# A nanobody against a GIY-YIG nuclease family protein

The starting design is a nanobody (VHH) whose CDR loops sit against a helix and neighbouring loops of a GIY-YIG nuclease family protein from Bacteroidota. All structures and binding outcomes here are computed, not measured.

Target sequence: MSYKVFVLYSHLHDRLFVGYTTSLTDYMITMNVMESDNPLYEFRPWTLIHMELFVAEEEALIRDGFLKQEIGQNYIRREVLPMFDFGS

Starting nanobody: QLQLVESGGGLVQPGGSLRLSCEASGFKFSLAWMGWYRQAPGKQRELVAYISLLGNTYYADSVKGRFTISRDNAKNTVYLQMNSLRPEDTAIYYCAKLQPTIDGLVPSYWGKGTPVTVSS

The two are predicted to dock like this:
Amino acid sequence: MSYKVFVLYSHLHDRLFVGYTTSLTDYMITMNVMESDNPLYEFRPWTLIHMELFVAEEEALIRDGFLKQEIGQNYIRREVLPMFDFGS
Amino acid sequence: QLQLVESGGGLVQPGGSLRLSCEASGFKFSLAWMGWYRQAPGKQRELVAYISLLGNTYYADSVKGRFTISRDNAKNTVYLQMNSLRPEDTAIYYCAKLQPTIDGLVPSYWGKGTPVTVSS
């Protein structure tokens, strides 16, 4: 069983989402077909920009927490996000 | 109108089995993550199991190997098969619809609950 720490980006709203899961495909579908009363609904579509694999859940939780902090968010924006082109 | 209706609870002897059902309406069941939670007297409500929209499952350590969660999208129903029941499984069992939040997938709506008592 592997835990996936993942980063989604809302290019229309310039927003990041960080999560962890063993079921990334299901989570991606959920994030993009969620109901309109969910506060995250307005940021659709969500695009996967980063994923890291972990065997131990504890390691995934530590990484998830780091990437959710301002330092981790700034890292994503400096090192990960520039590798993508969402057009003009 | 969103509704979750649990059934199948009751009194059972230790080592016995029960199958809980939860019929859902008022939302797109096939796209929802569903879960079973339980609350024992004097304790907080705790996760027992959840199942994703594609059928991937998670179980609390206390029930692994004894309980099985499943879903039937044609009937808008989620099930909890509980085998090898123990007195510590005694609780009110609640069906829940989960939603994504910044803190993960958490319950957004609860059923009324179905009581389960395991005693000799």
């Amino acid at each position: 069983m592997s835990y996936k720490v993942f980063v989604l980006y809302s290019h229309l709203h310039d927003r990041l989402f960080v999560g962890y899961t063993t079921s990334l495909t299901d989570y991606m579908i959920t994030m993009n077909v969620m109901e309109s009363d969910n506060p995250l609904y307005e940021f659709r579509p969500w695009t996967l920009i980063h994923m890291e694999l972990f065997v131990a859940e504890e390691e995934a939780l530590i990484r998830d927490g780091f990437l959710k902090q301002e330092i981790g968010q700034n890292y994503i924006r400096r090192e990960v996000l520039p590798m993508f082109d969402f057009g003009s | 109108q969103l509704q979750l209706v649990e059934s199948g609870g009751g009194l059972v002897q230790p080592g016995g089995s029960l199958r809980l059902s939860c019929e859902a309406s008022g939302f797109k069941f096939s796209l929802a993550w569903m879960g079973w939670y339980r609350q024992a007297p004097g304790k907080q409500r705790e996760l027992v199991a959840y199942i994703s929209l594609l059928g991937n499952t998670y179980y609390a350590d206390s029930v692994k190997g004894r309980f099985t969660i499943s879903r039937d999208n044609a009937k808008n129903t989620v099930y909890l098969q509980m085998n090898s029941l123990r007195p510590e499984d005694t609780a009110i069992y609640y069906c829940a619809k989960l939603q994504p939040t910044i803190d993960g997938l958490v319950p957004s709506y609860w059923g009324k609950g179905t009581p389960v008592t395991v005693s000799s």

Numbering is sequential along each chain, not by an antibody scheme. In CDR1, Trp33 lies against target Asp26, Tyr27 and Thr30. CDR2 surrounds target Asp26 with Ser52, Leu53, Leu54 and Asn56. In CDR3, Lys97 forms a salt bridge with target Glu35, Pro100 rests on target Thr30, Met31 and Met34, and Leu105 meets target Tyr27.

## Pro100→Leu and Ile102→Trp

Q: What do larger hydrophobic side chains do in CDR3?

A: They are predicted to improve binding, and both are kept. Ile102 only grazes the target, whereas Trp102 lies against target Arg15, Phe17, Leu40, Phe43 and Trp46, a largely aromatic patch that plausibly suits its broad ring. Leu100 trades target Met34 for Phe17, Tyr27 and Leu40, so either swap could contribute.

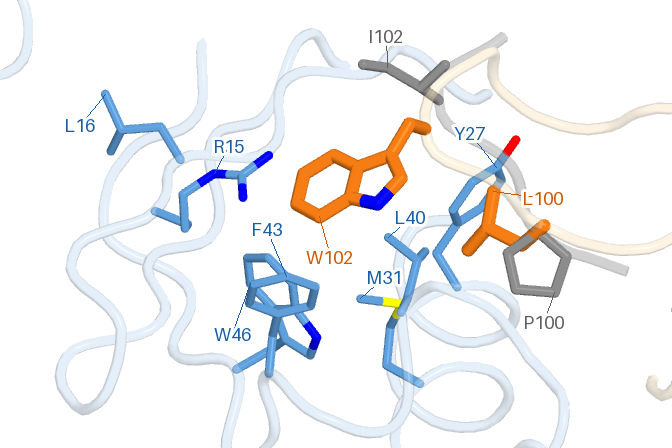
Pro100→Leu and Ile102→Trp, with old side chains gray, new ones orange, and target residues including Tyr27, Leu40 and Trp46 blue. Only one of the repeated predictions is pictured each time, with dashes for its possible hydrogen bonds; the text goes by what most predictions agree on, which may be fewer bonds.

## Leu53→Lys and Leu100→Tyr

Q: How does a charge in CDR2 fare with a ring in CDR3?

A: The predicted loss is large. Leu53 had touched target Asp26 and Ile29, and Leu100 a mostly nonpolar surface. The candidate cannot be placed reliably, so contacts do not explain the result.

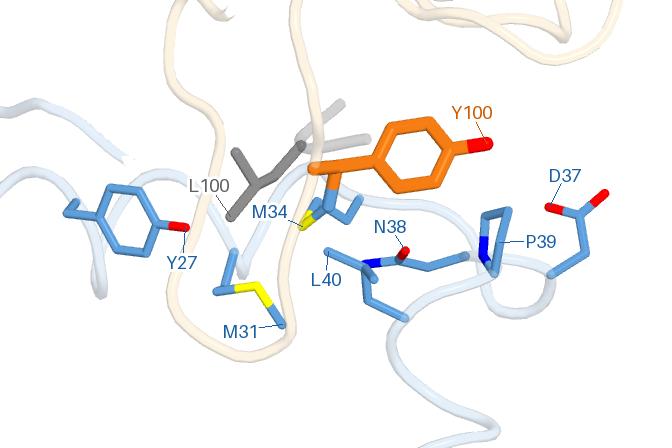
Leu100→Tyr near target Tyr27, Met31 and Asn38.

## Lys28→Thr and Leu100→Pro

Q: What if proline returns while CDR1 loses a lysine?

A: The candidate comes out ahead in the prediction and becomes the running best. Pro100 regains target Met34 and keeps the backbone hydrogen bond to target Asn38, while Leu105 gains packing and a backbone hydrogen bond with target Tyr27. Proline may steady the loop, but Thr28, which gives up lysine's faint contact with target Glu35, could also matter.

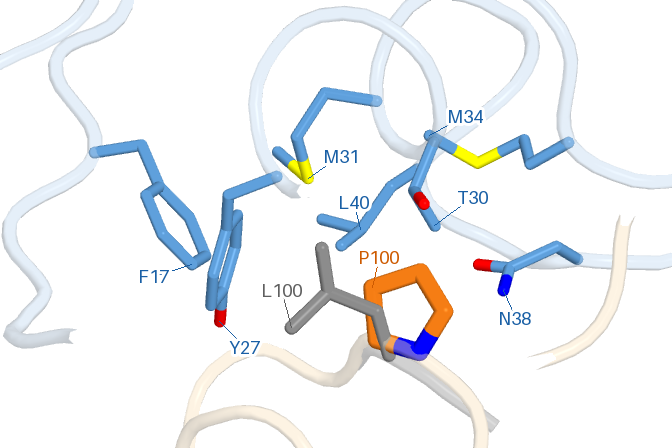
Leu100→Pro beside target Thr30, Met31, Met34 and Asn38.

## Trp102→Phe and Leu105→Val

Q: What follows from trimming these CDR3 side chains?

A: The modelled interface deteriorates sharply. Phe102 reaches the same target residues as tryptophan, though presumably covering less of them. Val105 still touches target Tyr27 but lacks the backbone hydrogen bond, and Pro100 loses target Met34.

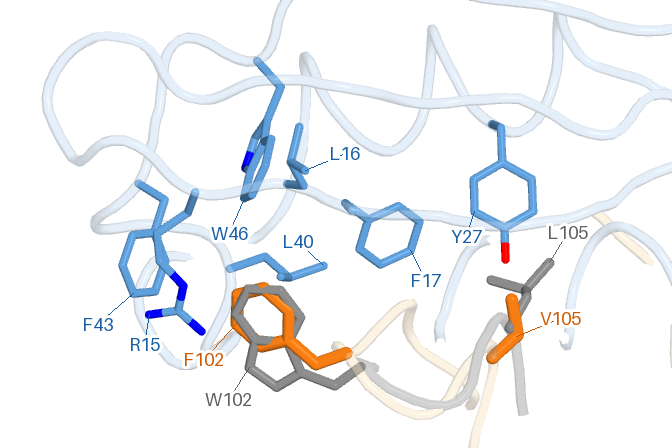
Trp102→Phe and Leu105→Val with target Phe17, Tyr27 and Trp46.

## Leu54→Trp and Trp102→Leu

Q: Can CDR2 and CDR3 exchange a leucine and a tryptophan?

A: The calculation strongly disfavors the exchange, and no dependable arrangement emerges. Leucine may underfill the aromatic patch, or tryptophan may crowd target Asp26 and Ile29, where Leu54 sat.

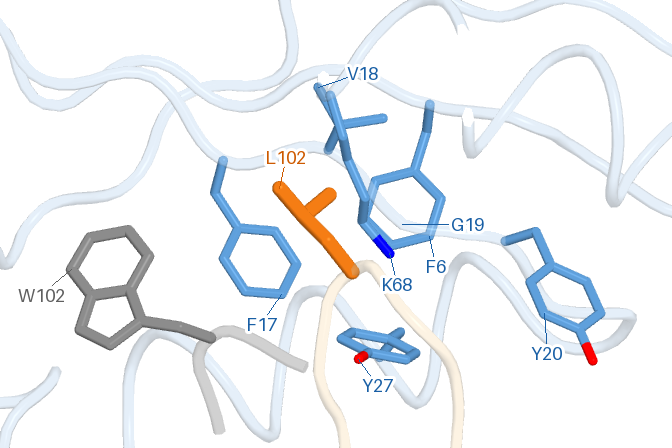
Trp102→Leu, overlaid on the earlier design's pose, near target Phe17, Tyr27 and Lys68.

## Leu54→Asp and Trp102→Val

Q: What about an acid in CDR2 and a valine in CDR3?

A: This is predicted to impair binding greatly. The new contacts are uncertain, but aspartate could repel target Asp26, and valine offers the aromatic patch much less surface.

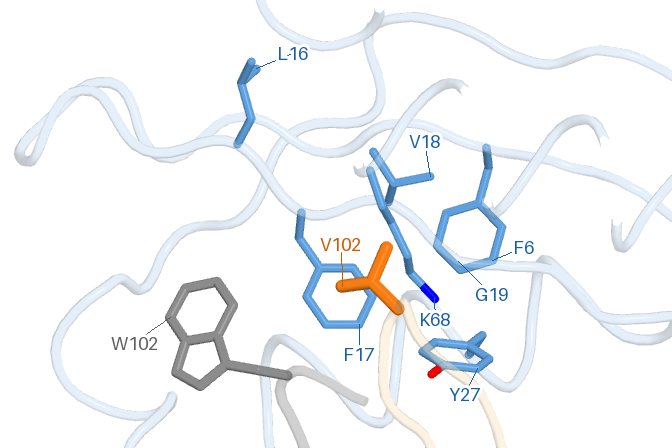
Trp102→Val, overlaid on the earlier design's pose, near target Leu16, Phe17 and Tyr27.

## Ser52→Glu and Leu54→Ser

Q: How does a more polar CDR2 perform?

A: It comes out behind in the prediction. Ser52 had hydrogen-bonded to target Asp26; Glu52 bonds to target Ser23 instead and puts a like charge beside that aspartate. Ser54 hydrogen-bonds to target Asp26 but gives up leucine's packing. Repulsion may outweigh the new bonds.

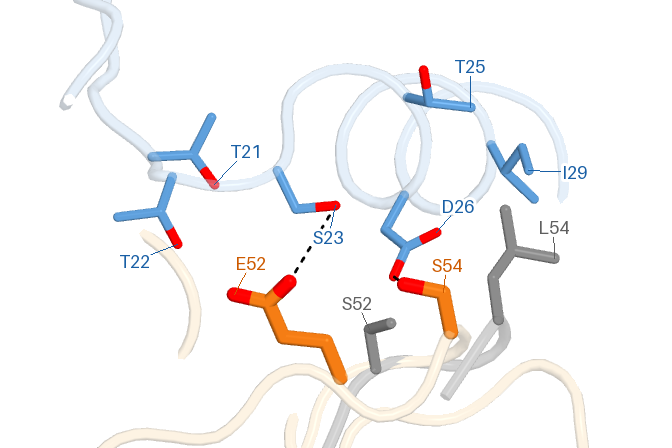
Ser52→Glu and Leu54→Ser around target Ser23, Asp26 and Ile29.

## Pro100→Leu and Trp102→Ile

Q: Do branched side chains suit these CDR3 positions?

A: Together they bring a large predicted loss, with no trustworthy placement. Leu100 appeared in an earlier running best alongside Trp102, so suspicion falls more on taking tryptophan from the aromatic patch.

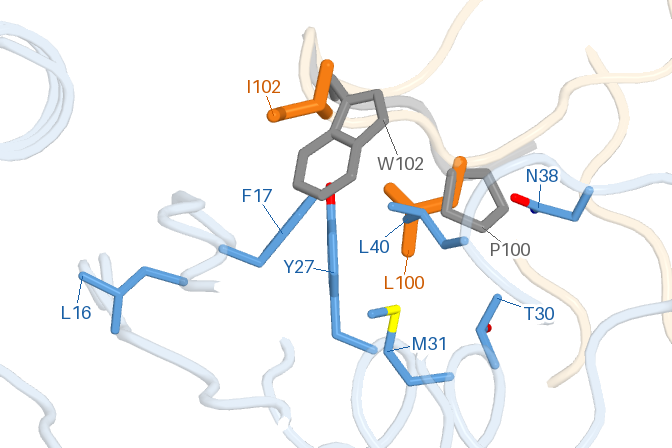
Pro100→Leu and Trp102→Ile with target Phe17, Met31 and Leu40.

## Trp33→Phe and Trp102→Tyr

Q: Can other aromatics stand in for these tryptophans?

A: The candidate falls far behind in the prediction, and its position is unresolved. Both rings are smaller, and phenylalanine lacks the ring NH that probably supplies Trp33's hydrogen bond to target Thr30.

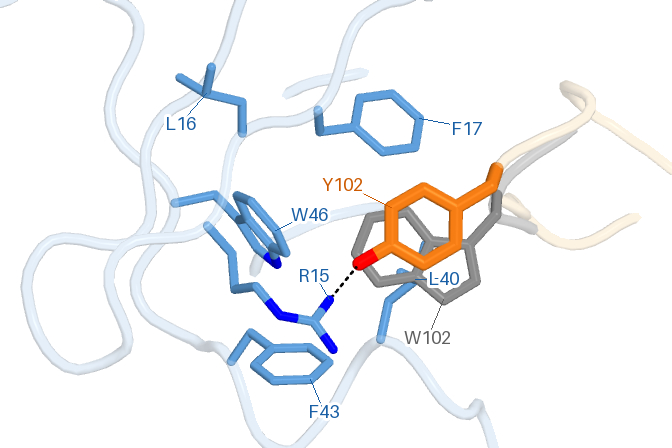
Trp102→Tyr beside target Phe17, Phe43 and Trp46.

## Gln99→Leu and Trp102→Ile

Q: What happens when these CDR3 residues become aliphatic?

A: The calculation heavily disfavors the pair and gives no reliable complex. Gln99 only brushed target Glu35 and Asn38, making the loss of Trp102's extensive packing the likelier cause.

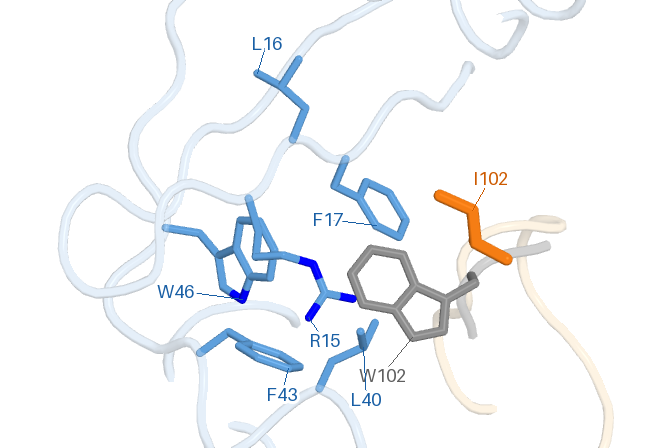
Trp102→Ile with target Arg15, Leu40 and Trp46.

## Phe27→Tyr and Ser52→His

Q: How do a hydroxyl in CDR1 and a ring in CDR2 fare?

A: They are predicted to impair binding severely, leaving the geometry in doubt. The binder's Phe27 scarcely reached target Glu35, while Ser52 sat against target Asp26, where histidine may be too bulky.

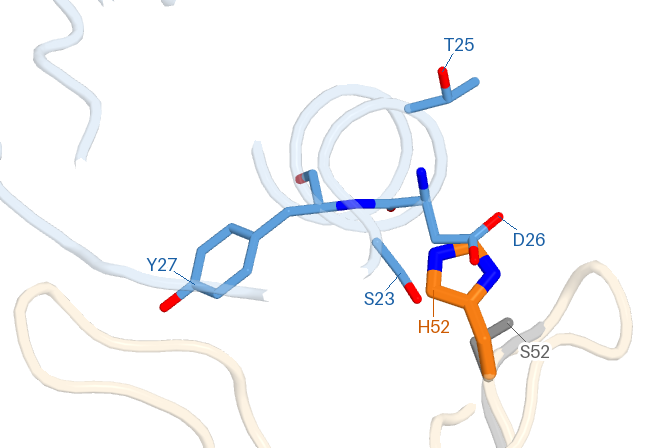
Ser52→His, overlaid on the earlier design's pose, near target Ser23 and Asp26.

## Phe27→Arg and Leu105→Trp

Q: What comes of arginine in CDR1 and another tryptophan in CDR3?

A: The modelled interface deteriorates markedly. Arg27 finds no lasting partner. Trp105 hydrogen-bonds to target Tyr27 and spreads onto target Thr30, while Trp33 loses its packing there and Pro100 loses target Met34. The larger ring may displace its neighbours.

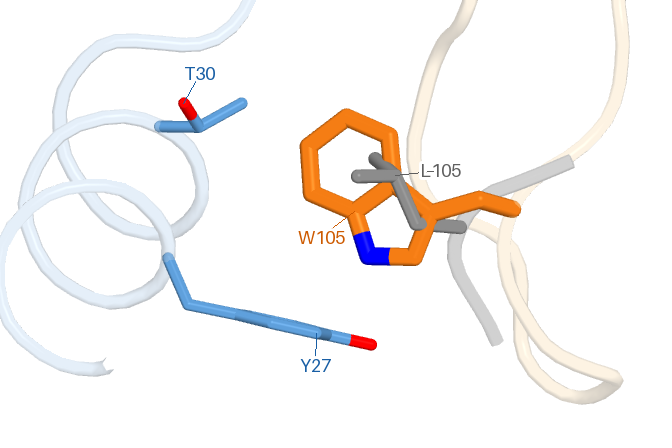
Leu105→Trp against target Tyr27 and Thr30.

## Leu54→Ile and Gln99→Ile

Q: Does isoleucine suit these CDR2 and CDR3 sites?

A: The result is a predicted loss. Ile54 keeps target Asp26 but loses target Ile29, and Ile99 merely skims target Asn38. Pro100 also parts from target Met34, so branching near the backbone may shift the loops.

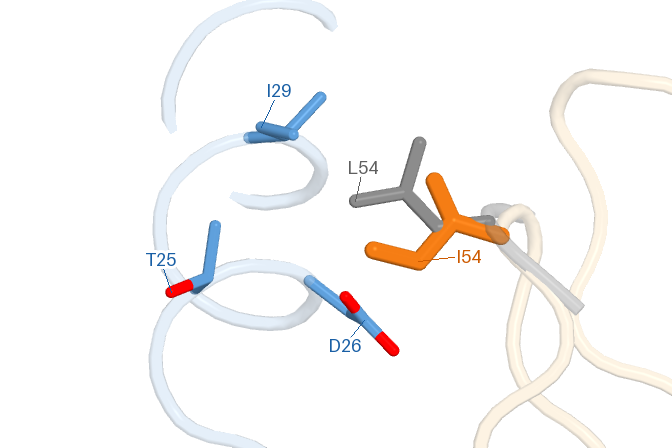
Leu54→Ile near target Thr25, Asp26 and Ile29.

## Asn56→Ser and Gln99→Trp

Q: What if a CDR2 side chain shrinks while one in CDR3 grows?

A: The modelled interface improves, making this the running best. Trp99 lies against target Asp37 and Asn38, its flat ring plausibly covering a loop that glutamine hardly reached. Ser56 hydrogen-bonds to target Ser23, replacing asparagine's bond to target Asp26. Either swap may contribute.

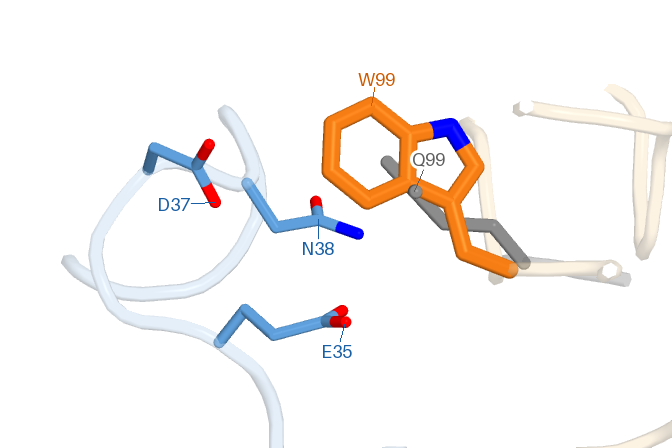
Gln99→Trp beside target Glu35, Asp37 and Asn38.

## Ser56→Asn and Tyr58→Ser

Q: How does CDR2 respond to regaining asparagine and losing tyrosine?

A: Predicted binding is about unchanged, and the running best stays. Asn56 bonds to target Asp26 again, while Ser58 drops tyrosine's packing and hydrogen bond with target Glu57. Those contacts may matter little, or the swaps may offset each other.

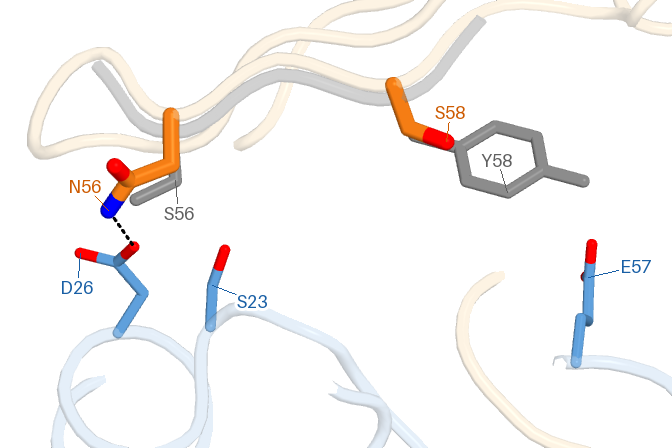
Ser56→Asn and Tyr58→Ser with target Ser23, Asp26 and Glu57.

## Leu54→Asn and Gly55→Arg

Q: What do an amide and a positive charge do in CDR2?

A: The candidate comes out roughly level in the prediction and is not kept. Asn54 still touches target Asp26 and adds a hydrogen bond. Arg55 makes no stable contact, which may be why the nearby acid brings no evident benefit.

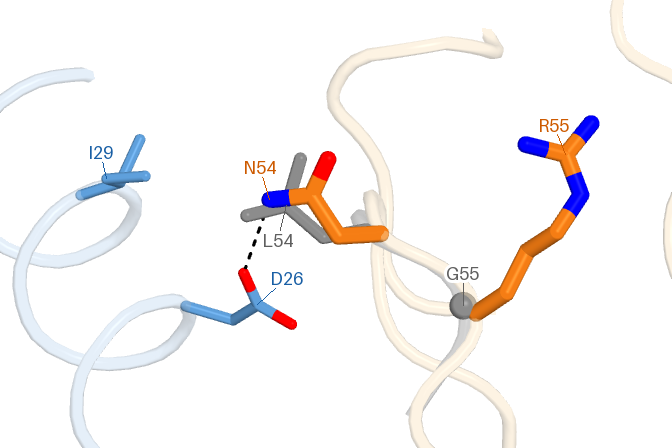
Leu54→Asn and Gly55→Arg near target Asp26 and Ile29.

## Thr101→Val and Leu105→Ile

Q: How do swaps that preserve size fare in CDR3?

A: They are disfavored by the calculation. Val101, like threonine, only grazes target Phe17 and Leu40, and Ile105 still meets target Tyr27. The cost may be indirect: Trp33 loses packing with target Thr30, and Ser56 its bond to target Ser23.

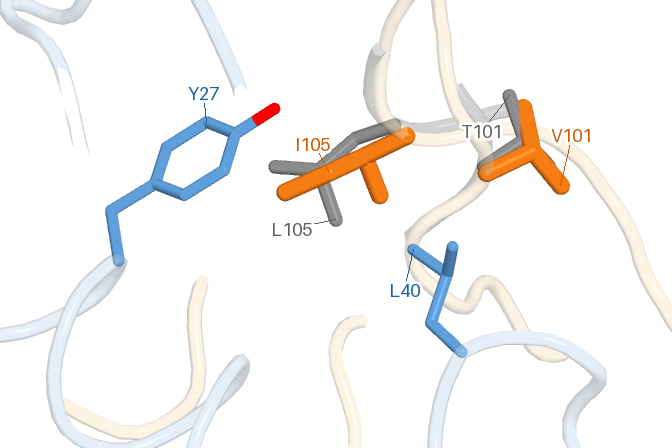
Thr101→Val and Leu105→Ile with target Tyr27 and Leu40.

## Thr57→Leu and Leu105→Tyr

Q: What does added bulk in CDR2 and CDR3 bring?

A: It brings a large predicted loss. Position 57 stays marginal, near target Thr22. Tyr105 adds packing and a hydrogen bond with target Thr30, but Trp33 loses its packing there, suggesting competition for the same surface.

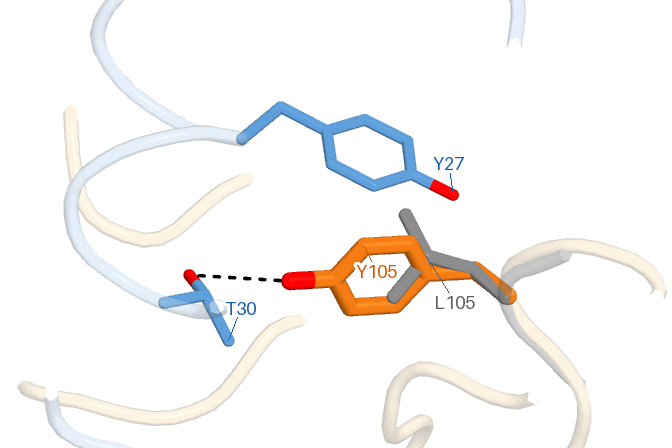
Leu105→Tyr against target Tyr27 and Thr30.

## Trp33→Ile and Trp102→Arg

Q: What if isoleucine and arginine replace these tryptophans?

A: The modelled interface deteriorates greatly. Ile33 retains only packing with target Thr30. Arg102 leaves the aromatic patch and makes a backbone hydrogen bond with target Lys68, probably poor compensation for so much nonpolar contact.

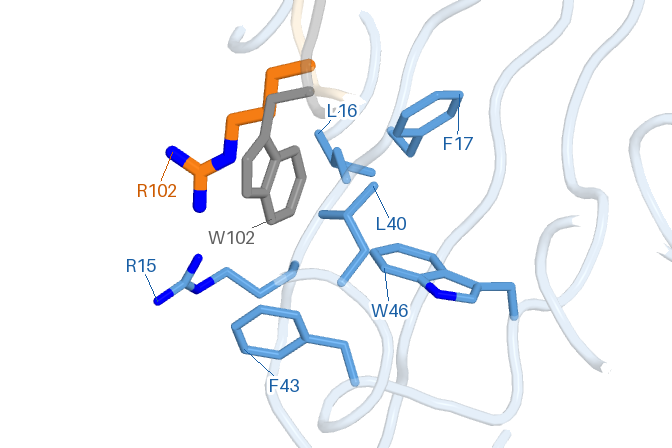
Trp102→Arg with target Arg15, Phe17, Phe43 and Trp46.

## The overall best design

The best design carries Lys28→Thr, Asn56→Ser, Gln99→Trp and Ile102→Trp. It comes out far ahead of the start in the prediction, and its interface is modelled with moderate confidence.

Final nanobody: QLQLVESGGGLVQPGGSLRLSCEASGFTFSLAWMGWYRQAPGKQRELVAYISLLGSTYYADSVKGRFTISRDNAKNTVYLQMNSLRPEDTAIYYCAKLWPTWDGLVPSYWGKGTPVTVSS

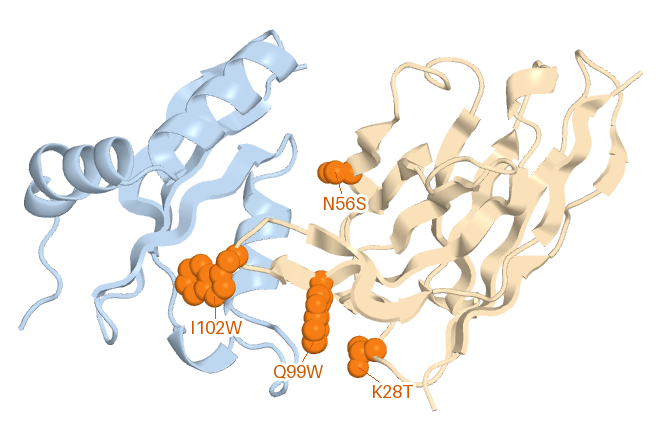
The final complex, with the target pale blue, the binder pale orange and side chains that differ from the start as orange spheres.

## What this target wants from a binder

Because the swaps come in pairs, preferences at single positions are inferences. The predictions most consistently favor tryptophan at binder position 102, against target Phe17, Leu40, Phe43 and Trp46. Every candidate that replaces it falls far behind, even with another aromatic.

Along the target helix, they favor Trp33 for packing and hydrogen bonding, a compact Pro100, and leucine at 105. Beside it, they favor a broad Trp99 over target Asp37 and Asn38. Lys97 pairs with target Glu35 but is never varied. At target Asp26, they favor a small hydrogen-bond donor at binder position 52, while positions 54, 55, 56 and 58 appear to allow some alternatives.

The predictions argue against an acid or a bulky ring at binder positions 52 and 54, smaller side chains at 33 and 102, and beta-branched or aromatic residues at 105, where every replacement coincides with Trp33 losing its packing against target Thr30.